Minibinder substitutions against a bacterial HTH HARE-type domain

The target is a bacterial HTH HARE-type domain-containing protein, possibly just one domain of it. The site combines an arginine-rich helix with nearby loops that offer polar side chains and exposed backbone.

Target sequence: MKERTIAEAAVEVLKAAKEPMTAAEITQVILDKGLYEFNTKDQVGMVRRAIARRCEGYTRKDSLPQKEFSKTSDGKFHLKK

Starting minibinder, 74 residues: SDERLYELIENRFSNKADLEKNEKAKMLFPEFAKEFIKKIKKEGVKPKDYKKVVDKDFDKELKKFEKKYGVKIQ

Modelled complex:
Amino acid sequence: MKERTIAEAAVEVLKAAKEPMTAAEITQVILDKGLYEFNTKDQVGMVRRAIARRCEGYTRKDSLPQKEFSKTSDGKFHLKK
Amino acid sequence: SDERLYELIENRFSNKADLEKNEKAKMLFPEFAKEFIKKIKKEGVKPKDYKKVVDKDFDKELKKFEKKYGVKIQ
């Protein structure tokens, strides 16, 4: 049963990672491990948007209060410390 | 959860419009999702049925939204 959100899948990927990852890299691991079932051609965009909503410093109106992610200066994502 | 519903709706919507490049779609999607989620929860739909209901009702709800706000989503 796969009722996991994209944000939850991204947390799992980043917990195992040795370094920050791009949205595309995170997406590929999600697909390889079957962590989320997409119903779109815009898989990387879905992942990027889901992470951004829970990312520190994100100020758009779709921001979520649970800030689980941070973004490096070169645009990669990692878990909030 | 509401985030799961939001993602199910976003999966379908992103096939209709480019949420990265289409400014109109990007501005309207959050409100469309909010209204659709509100309806689903008001109807008492259980989480195990969320995907089925979203898939079944998506086109109808999008047409209602477009008509209500006088817009057309590409």
């Amino acid at each position: 049963m796969k009722e996991r959100t994209i944000a939850e899948a991204a947390v799992e990927v980043l917990k195992a990672a040795k370094e920050p990852m791009t949205a595309a890299e995170i997406t590929q691991v999600i697909l390889d491990k079957g962590l989320y079932e997409f119903n779109t051609k815009d898989q990387v965009g879905m992942v990027r948007r889901a992470i951004a909503r829970r990312c520190e410093g994100y100020t758009r109106k779709d921001s979520l209060p649970q800030k689980e992610f941070s973004k490096t200066s070169d645009g990669k994502f990692h878990l909030k410390k | 959860s509401d985030e799961r519903l939001y993602e199910l709706i976003e999966n379908r919507f992103s096939n209709k419009a480019d949420l990265e490049k289409n400014e109109k779609a990007k501005m309207l999607f959050p409100e469309f999702a909010k209204e659709f989620i509100k309806k689903i929860k008001k109807e008492g739909v259980k989480p195990k049925d969320y995907k089925k209901v979203v898939d079944k009702d998506f086109d109808k709800e999008l047409k209602k939204f477009e008509k209500k706000y006088g817009v057309k989503i590409q």

All structures and binding outcomes here are computed predictions, not measurements. Each variant is made from and compared with the reference, the best design so far. Substituted residues always belong to the binder.

The first variant combines Asn15 to Glu with Leu62 to Phe. Asn15, in helix 1, hydrogen-bonds to target Thr40 and the backbone of Asn39 and Lys41; Leu62, in helix 3, has no stable contact. The pair is expected to weaken the complex. Glu15 only grazes target Asn39, Phe62 stays uninvolved, and binder Asn11 loses its bond to target Tyr36. Glutamate may be too long for this loop.

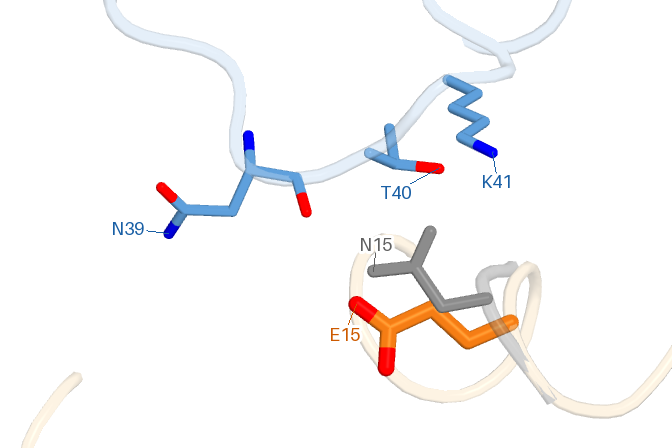
Asn15 to Glu beside target Asn39, Thr40 and Lys41, with the old side chain gray, the new orange and target residues blue. Throughout, dashed lines are the polar contacts of just the one model drawn; only those that persist from model to model count as bonds in the text.

Glu3 to Asn and Ser14 to Leu alter helix 1, where Glu3 forms a salt bridge with target Arg54 and Ser14 hydrogen-bonds to target Thr40. The prediction is strongly affinity-reducing. No reliable binding arrangement emerges, perhaps because both polar links are removed.

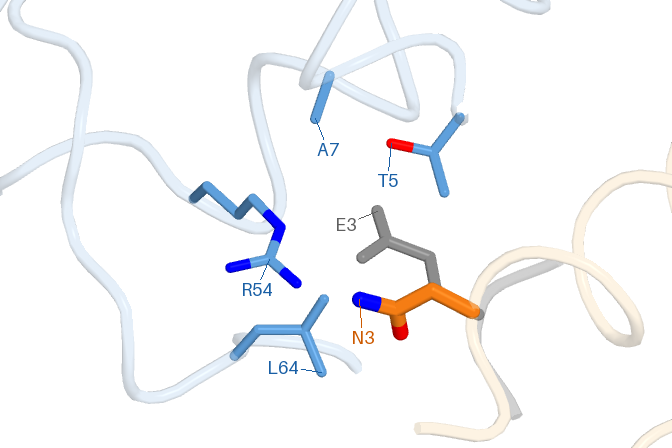
Glu3 to Asn, overlaid on the reference pose near target Thr5 and Arg54.

Asn11 to Gln and Asn15 to Asp both face the target's Thr40 loop, where Asn11 hydrogen-bonds to Tyr36 and the Asn39 backbone. As a result of these substitutions, predicted affinity increases, and both enter the reference. Gln11 keeps those bonds and adds packing and a backbone hydrogen bond with target Thr40, while Asp15 retains only the Thr40 contacts. Glutamine's reach may help, though neither change is isolated.

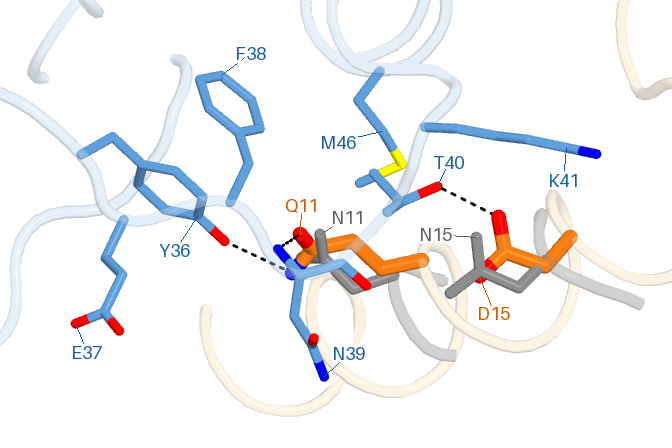
Asn11 to Gln and Asn15 to Asp beside target Tyr36, Asn39 and Thr40.

Lys26 to Phe replaces a helix 2 residue lying against target Arg60. This variant is predicted to bind more tightly and becomes the reference. Phe26 rests on target Arg60 and Asp62, and binder Met27 now meets target Lys61. The likely benefit is exchanging repulsion between positive charges for aromatic packing.

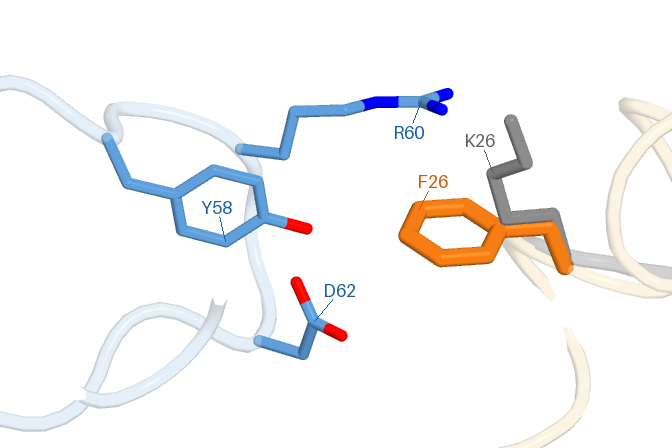
Lys26 to Phe beside target Tyr58, Arg60 and Asp62.

Next come Glu7 to Phe and Glu23 to Asn. Glu7, in helix 1, hydrogen-bonds to target Tyr36 and the Ile6 backbone; Glu23, in helix 2, pairs with target Arg60. The prediction: a much worse binder. The complex cannot be placed with confidence, plausibly because phenylalanine cannot accept those hydrogen bonds and asparagine lacks the charge.

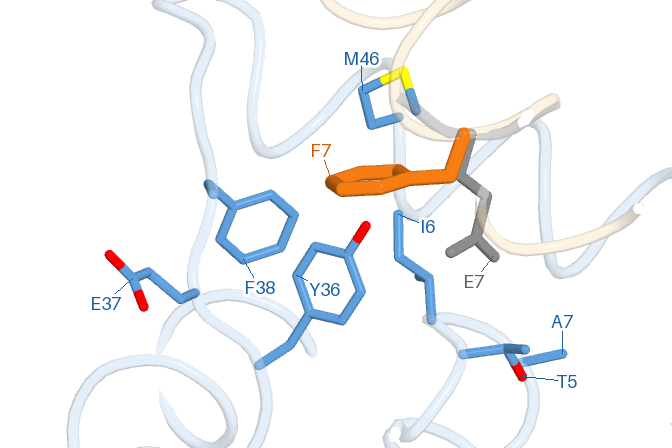
Glu7 to Phe, overlaid on the reference pose near target Ile6 and Tyr36.

Gln11 to Met and Met27 to Ile change the residues that engage the target's Thr40 loop and Lys61, respectively. Together they are expected to weaken the complex. Met11 lies against the loop without hydrogen bonds, and Ile27 leaves target Lys61, only brushing Arg60. Packing alone seems a poor replacement for the polar contacts.

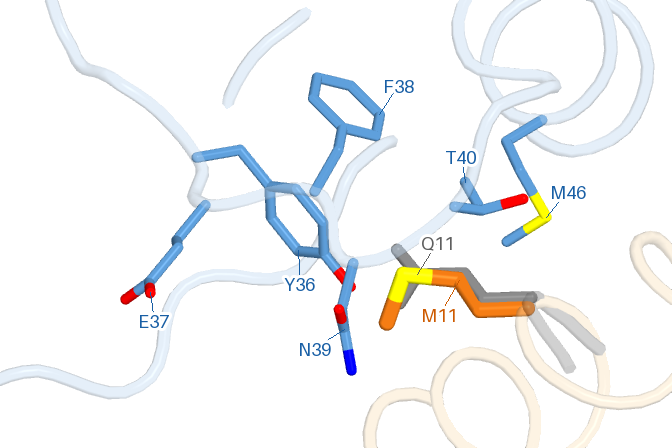
Gln11 to Met beside target Tyr36, Phe38 and Asn39.

Gln11 to Asn and Asp15 to Asn return two residues touching target Thr40 to their starting identities. The pair is modelled as roughly affinity-neutral, so the reference stands. Asn11 gives up target Thr40, while Asn15 regains a bond to the target's Asn39 backbone. These may offset each other, but the contacts do not explain why the forward swap helped earlier.

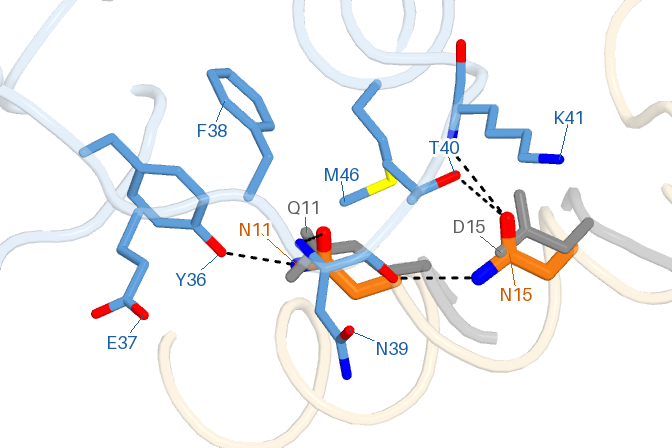
Gln11 to Asn and Asp15 to Asn beside target Asn39, Thr40 and Lys41.

Met27 to Asp changes a helix 2 residue that meets target Lys61 through packing and a backbone hydrogen bond. Predicted affinity holds, and the reference keeps methionine. Aspartate preserves both contacts, suggesting that they do not need a hydrophobic side chain.

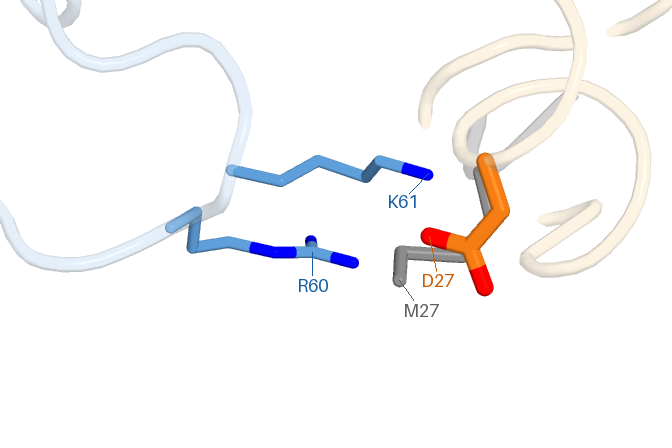
Met27 to Asp beside target Arg60 and Lys61.

Glu7 to Asp comes with Arg12 to Pro in helix 1. Glu7 touches target Thr5, Ile6 and Tyr36, whereas Arg12 hardly reaches target Asn39. This variant is predicted to bind more tightly, and both changes are carried forward. Asp7 keeps the target Ile6 backbone bond and trades Tyr36 for a salt bridge with Arg53, which may explain the gain. Pro12 makes no lasting contact but could alter the helix's shape.

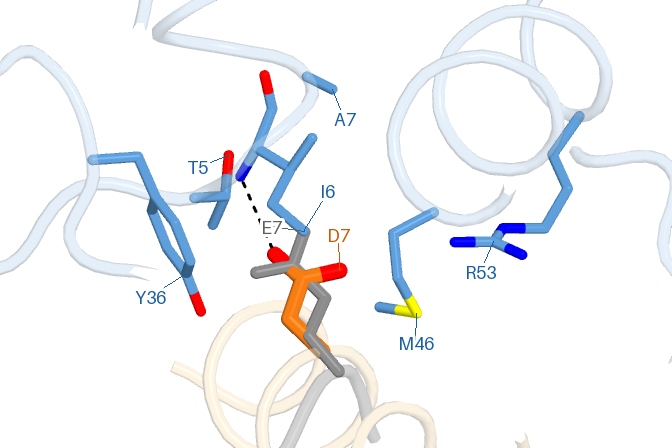
Glu7 to Asp beside target Ile6, Tyr36 and Arg53.

Gln11 to Asn, now alone, shortens the residue contacting target Tyr36, Asn39, Thr40 and Met46. The computed result: a far worse binder. No dependable pose is found. Since asparagine was tolerated earlier, its fit probably depends on binder positions 7, 12 or 15, which now differ.

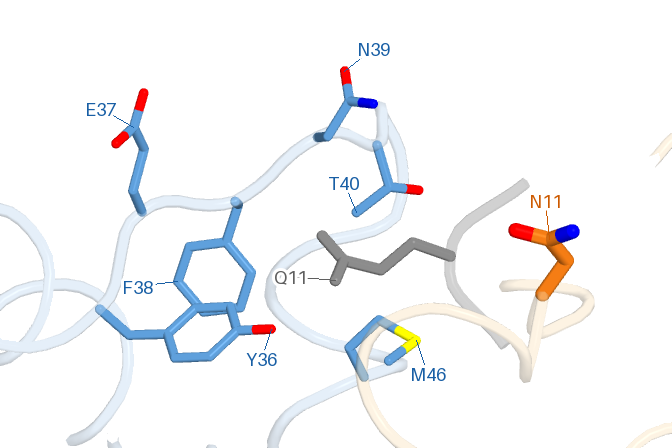
Gln11 to Asn, overlaid on the reference pose near target Tyr36 and Thr40.

Glu10 to Tyr replaces a helix 1 residue that bridges target Arg49 and Arg53 and rests on Met46. It is expected to weaken the complex greatly. Tyr10 lies against target Met46 and Arg49, but both salt bridges disappear, as does that of binder Asp7. The arginines appear to need a negative partner here.

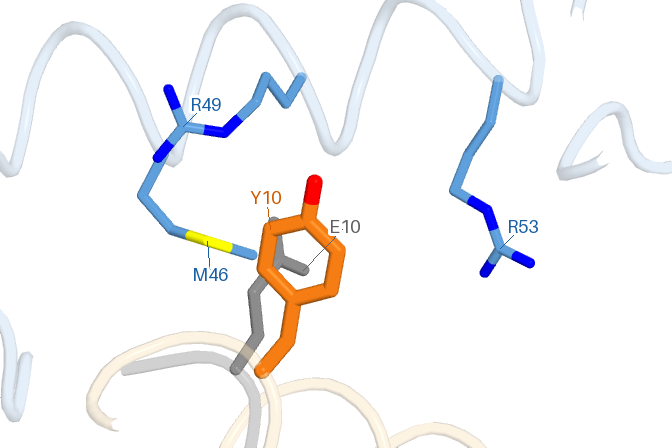
Glu10 to Tyr beside target Met46, Arg49 and Arg53.

Gln11 to Thr removes the amide bonded to target Tyr36 and the Asn39 backbone. The change is modelled as sharply affinity-reducing. Thr11 keeps the packing but none of the hydrogen bonds, and binder Asp15 loses its bond to target Lys41. A short, branched side chain probably cannot reach the same partners.

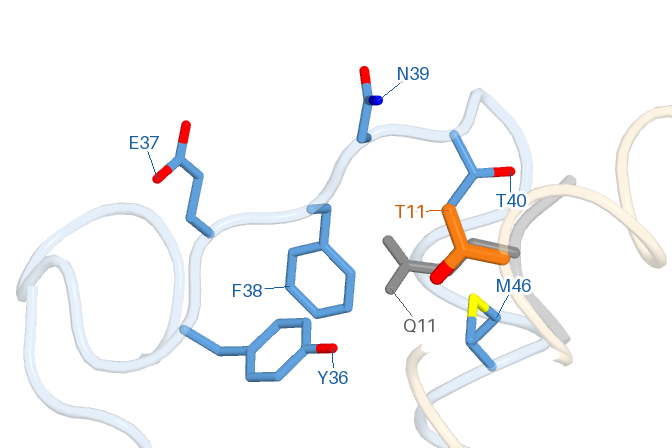
Gln11 to Thr beside target Tyr36, Asn39 and Thr40.

Gln11 to Val and Asp15 to Tyr replace two residues hydrogen-bonded to the target's Thr40 loop. As a result, predicted affinity falls steeply. The binder finds no convincing placement; valine's side chain cannot hydrogen-bond, and tyrosine may crowd the loop.

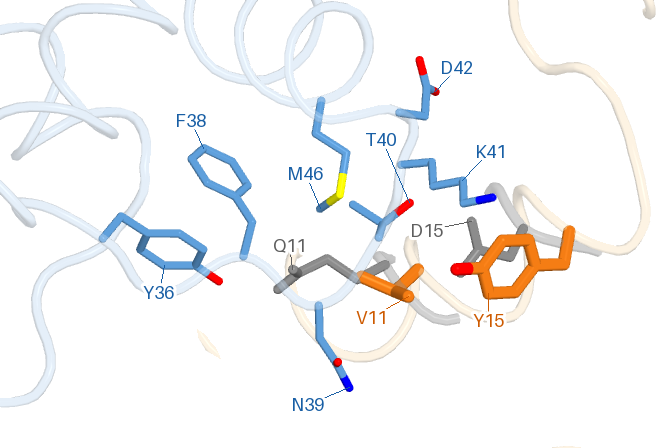
Gln11 to Val and Asp15 to Tyr near target Tyr36, Thr40 and Lys41.

Gln11 to His and Glu23 to Asp alter the partners of target Tyr36 and Arg60, respectively. This variant is predicted to bind much more loosely. Its pose is uncertain. A rigid ring may not reproduce glutamine's bonding geometry, and the shorter acid may miss the arginine.

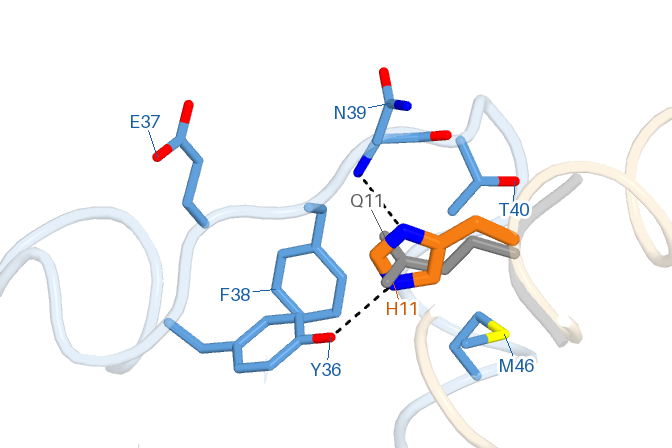
Gln11 to His near target Tyr36, Asn39 and Thr40.

Tyr6 to Gln accompanies Gln11 to Asn in helix 1. Tyr6 leans on target Arg53, while Gln11 holds the target's Thr40 loop. The prediction: a substantially worse binder. No trustworthy complex results, and since Asn11 alone behaves similarly, this says little about Tyr6.

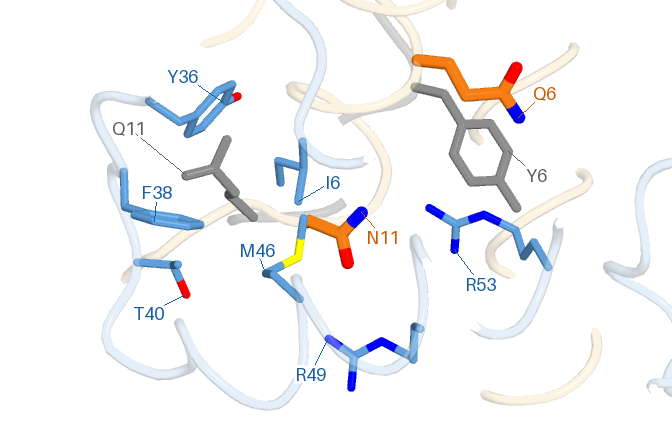
Tyr6 to Gln and Gln11 to Asn, overlaid on the reference pose near target Tyr36 and Arg53.

Asp7 to Glu is paired with Met27 to Leu. Asp7 contacts target Ile6 and Arg53, and Met27 contacts target Lys61. The pair is expected to weaken the complex. Glu7 returns to target Tyr36 at the expense of the Arg53 salt bridge, and Leu27 touches target Lys61 without the backbone hydrogen bond. Either loss could matter.

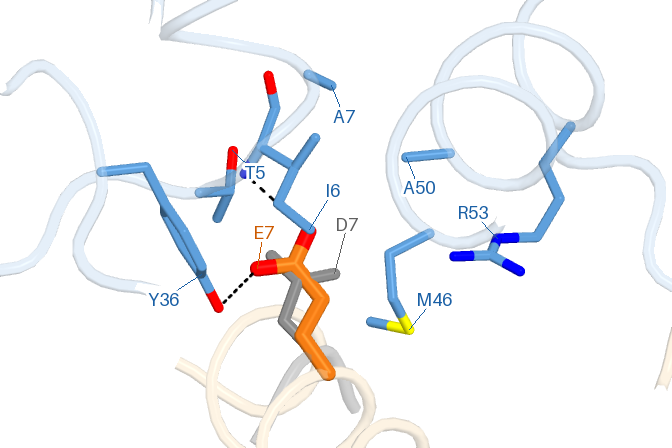
Asp7 to Glu beside target Ile6, Tyr36 and Arg53.

Arg4 to Leu and Gln11 to Asn change a helix 1 residue salt-bridged to target Glu3 and the amide bonded to target Tyr36. The combination is computed to be strongly affinity-reducing. The binder shifts, leaving Leu4 without a stable contact and Asn11 in a backbone hydrogen bond with target Arg53. Asn11 alone could account for the decline.

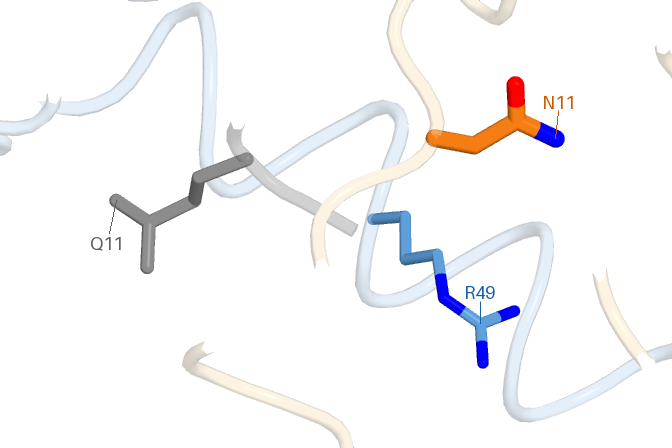
Gln11 to Asn near target Arg49, with the reference binder overlaid on the variant's pose.

Asp7 to Ala and Asp55 to Asn remove two acids. Asp7 bonds to target Ile6 and Arg53, while Asp55, in helix 3, just skims target Asn39. With these substitutions, predicted affinity decreases. Ala7 makes only glancing contacts and Asn55 remains peripheral, so the lost bonds at position 7 are the likelier cause.

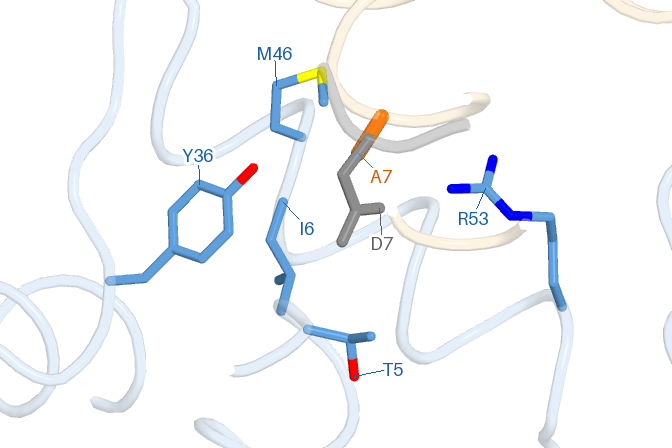
Asp7 to Ala beside target Ile6, Tyr36 and Arg53.

The best design overall carries Glu7 to Asp, Asn11 to Gln, Arg12 to Pro, Asn15 to Asp and Lys26 to Phe. It is predicted to bind far better than the start, with a confidently modelled interface.

Final sequence: SDERLYDLIEQPFSDKADLEKNEKAFMLFPEFAKEFIKKIKKEGVKPKDYKKVVDKDFDKELKKFEKKYGVKIQ

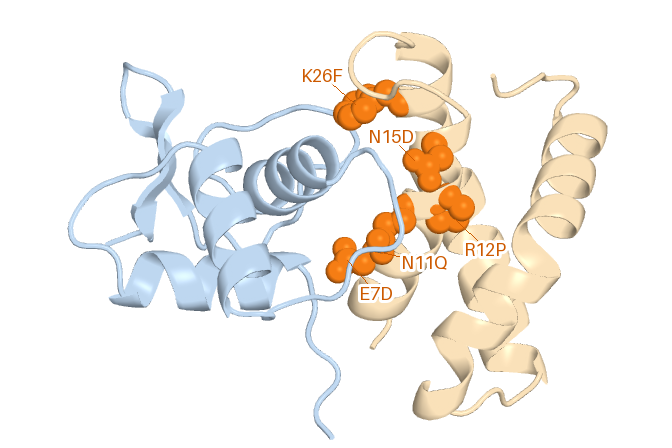
The final complex, with the target pale blue, the binder pale orange and side chains that differ from the start as orange spheres.

The predictions favor a binder whose first helix presents acids to the target's arginines: Glu3 to Arg54, Asp7 to Arg53, and Glu10 to both Arg49 and Arg53. The same helix should hydrogen-bond to the target's Tyr36 to Lys41 loop, using glutamine at position 11 and small polar residues at 14 and 15. On helix 2, they favor phenylalanine over lysine at 26, beside target Arg60, which also pairs with binder Glu23. Position 27 accepts methionine or aspartate.

The clearest things to avoid are trading the charge at 10 for an aromatic ring and shortening Gln11 in the final design. Nonpolar residues at 7, 11 or 14 and larger residues at 15 also look unfavorable, though they appear only alongside other substitutions.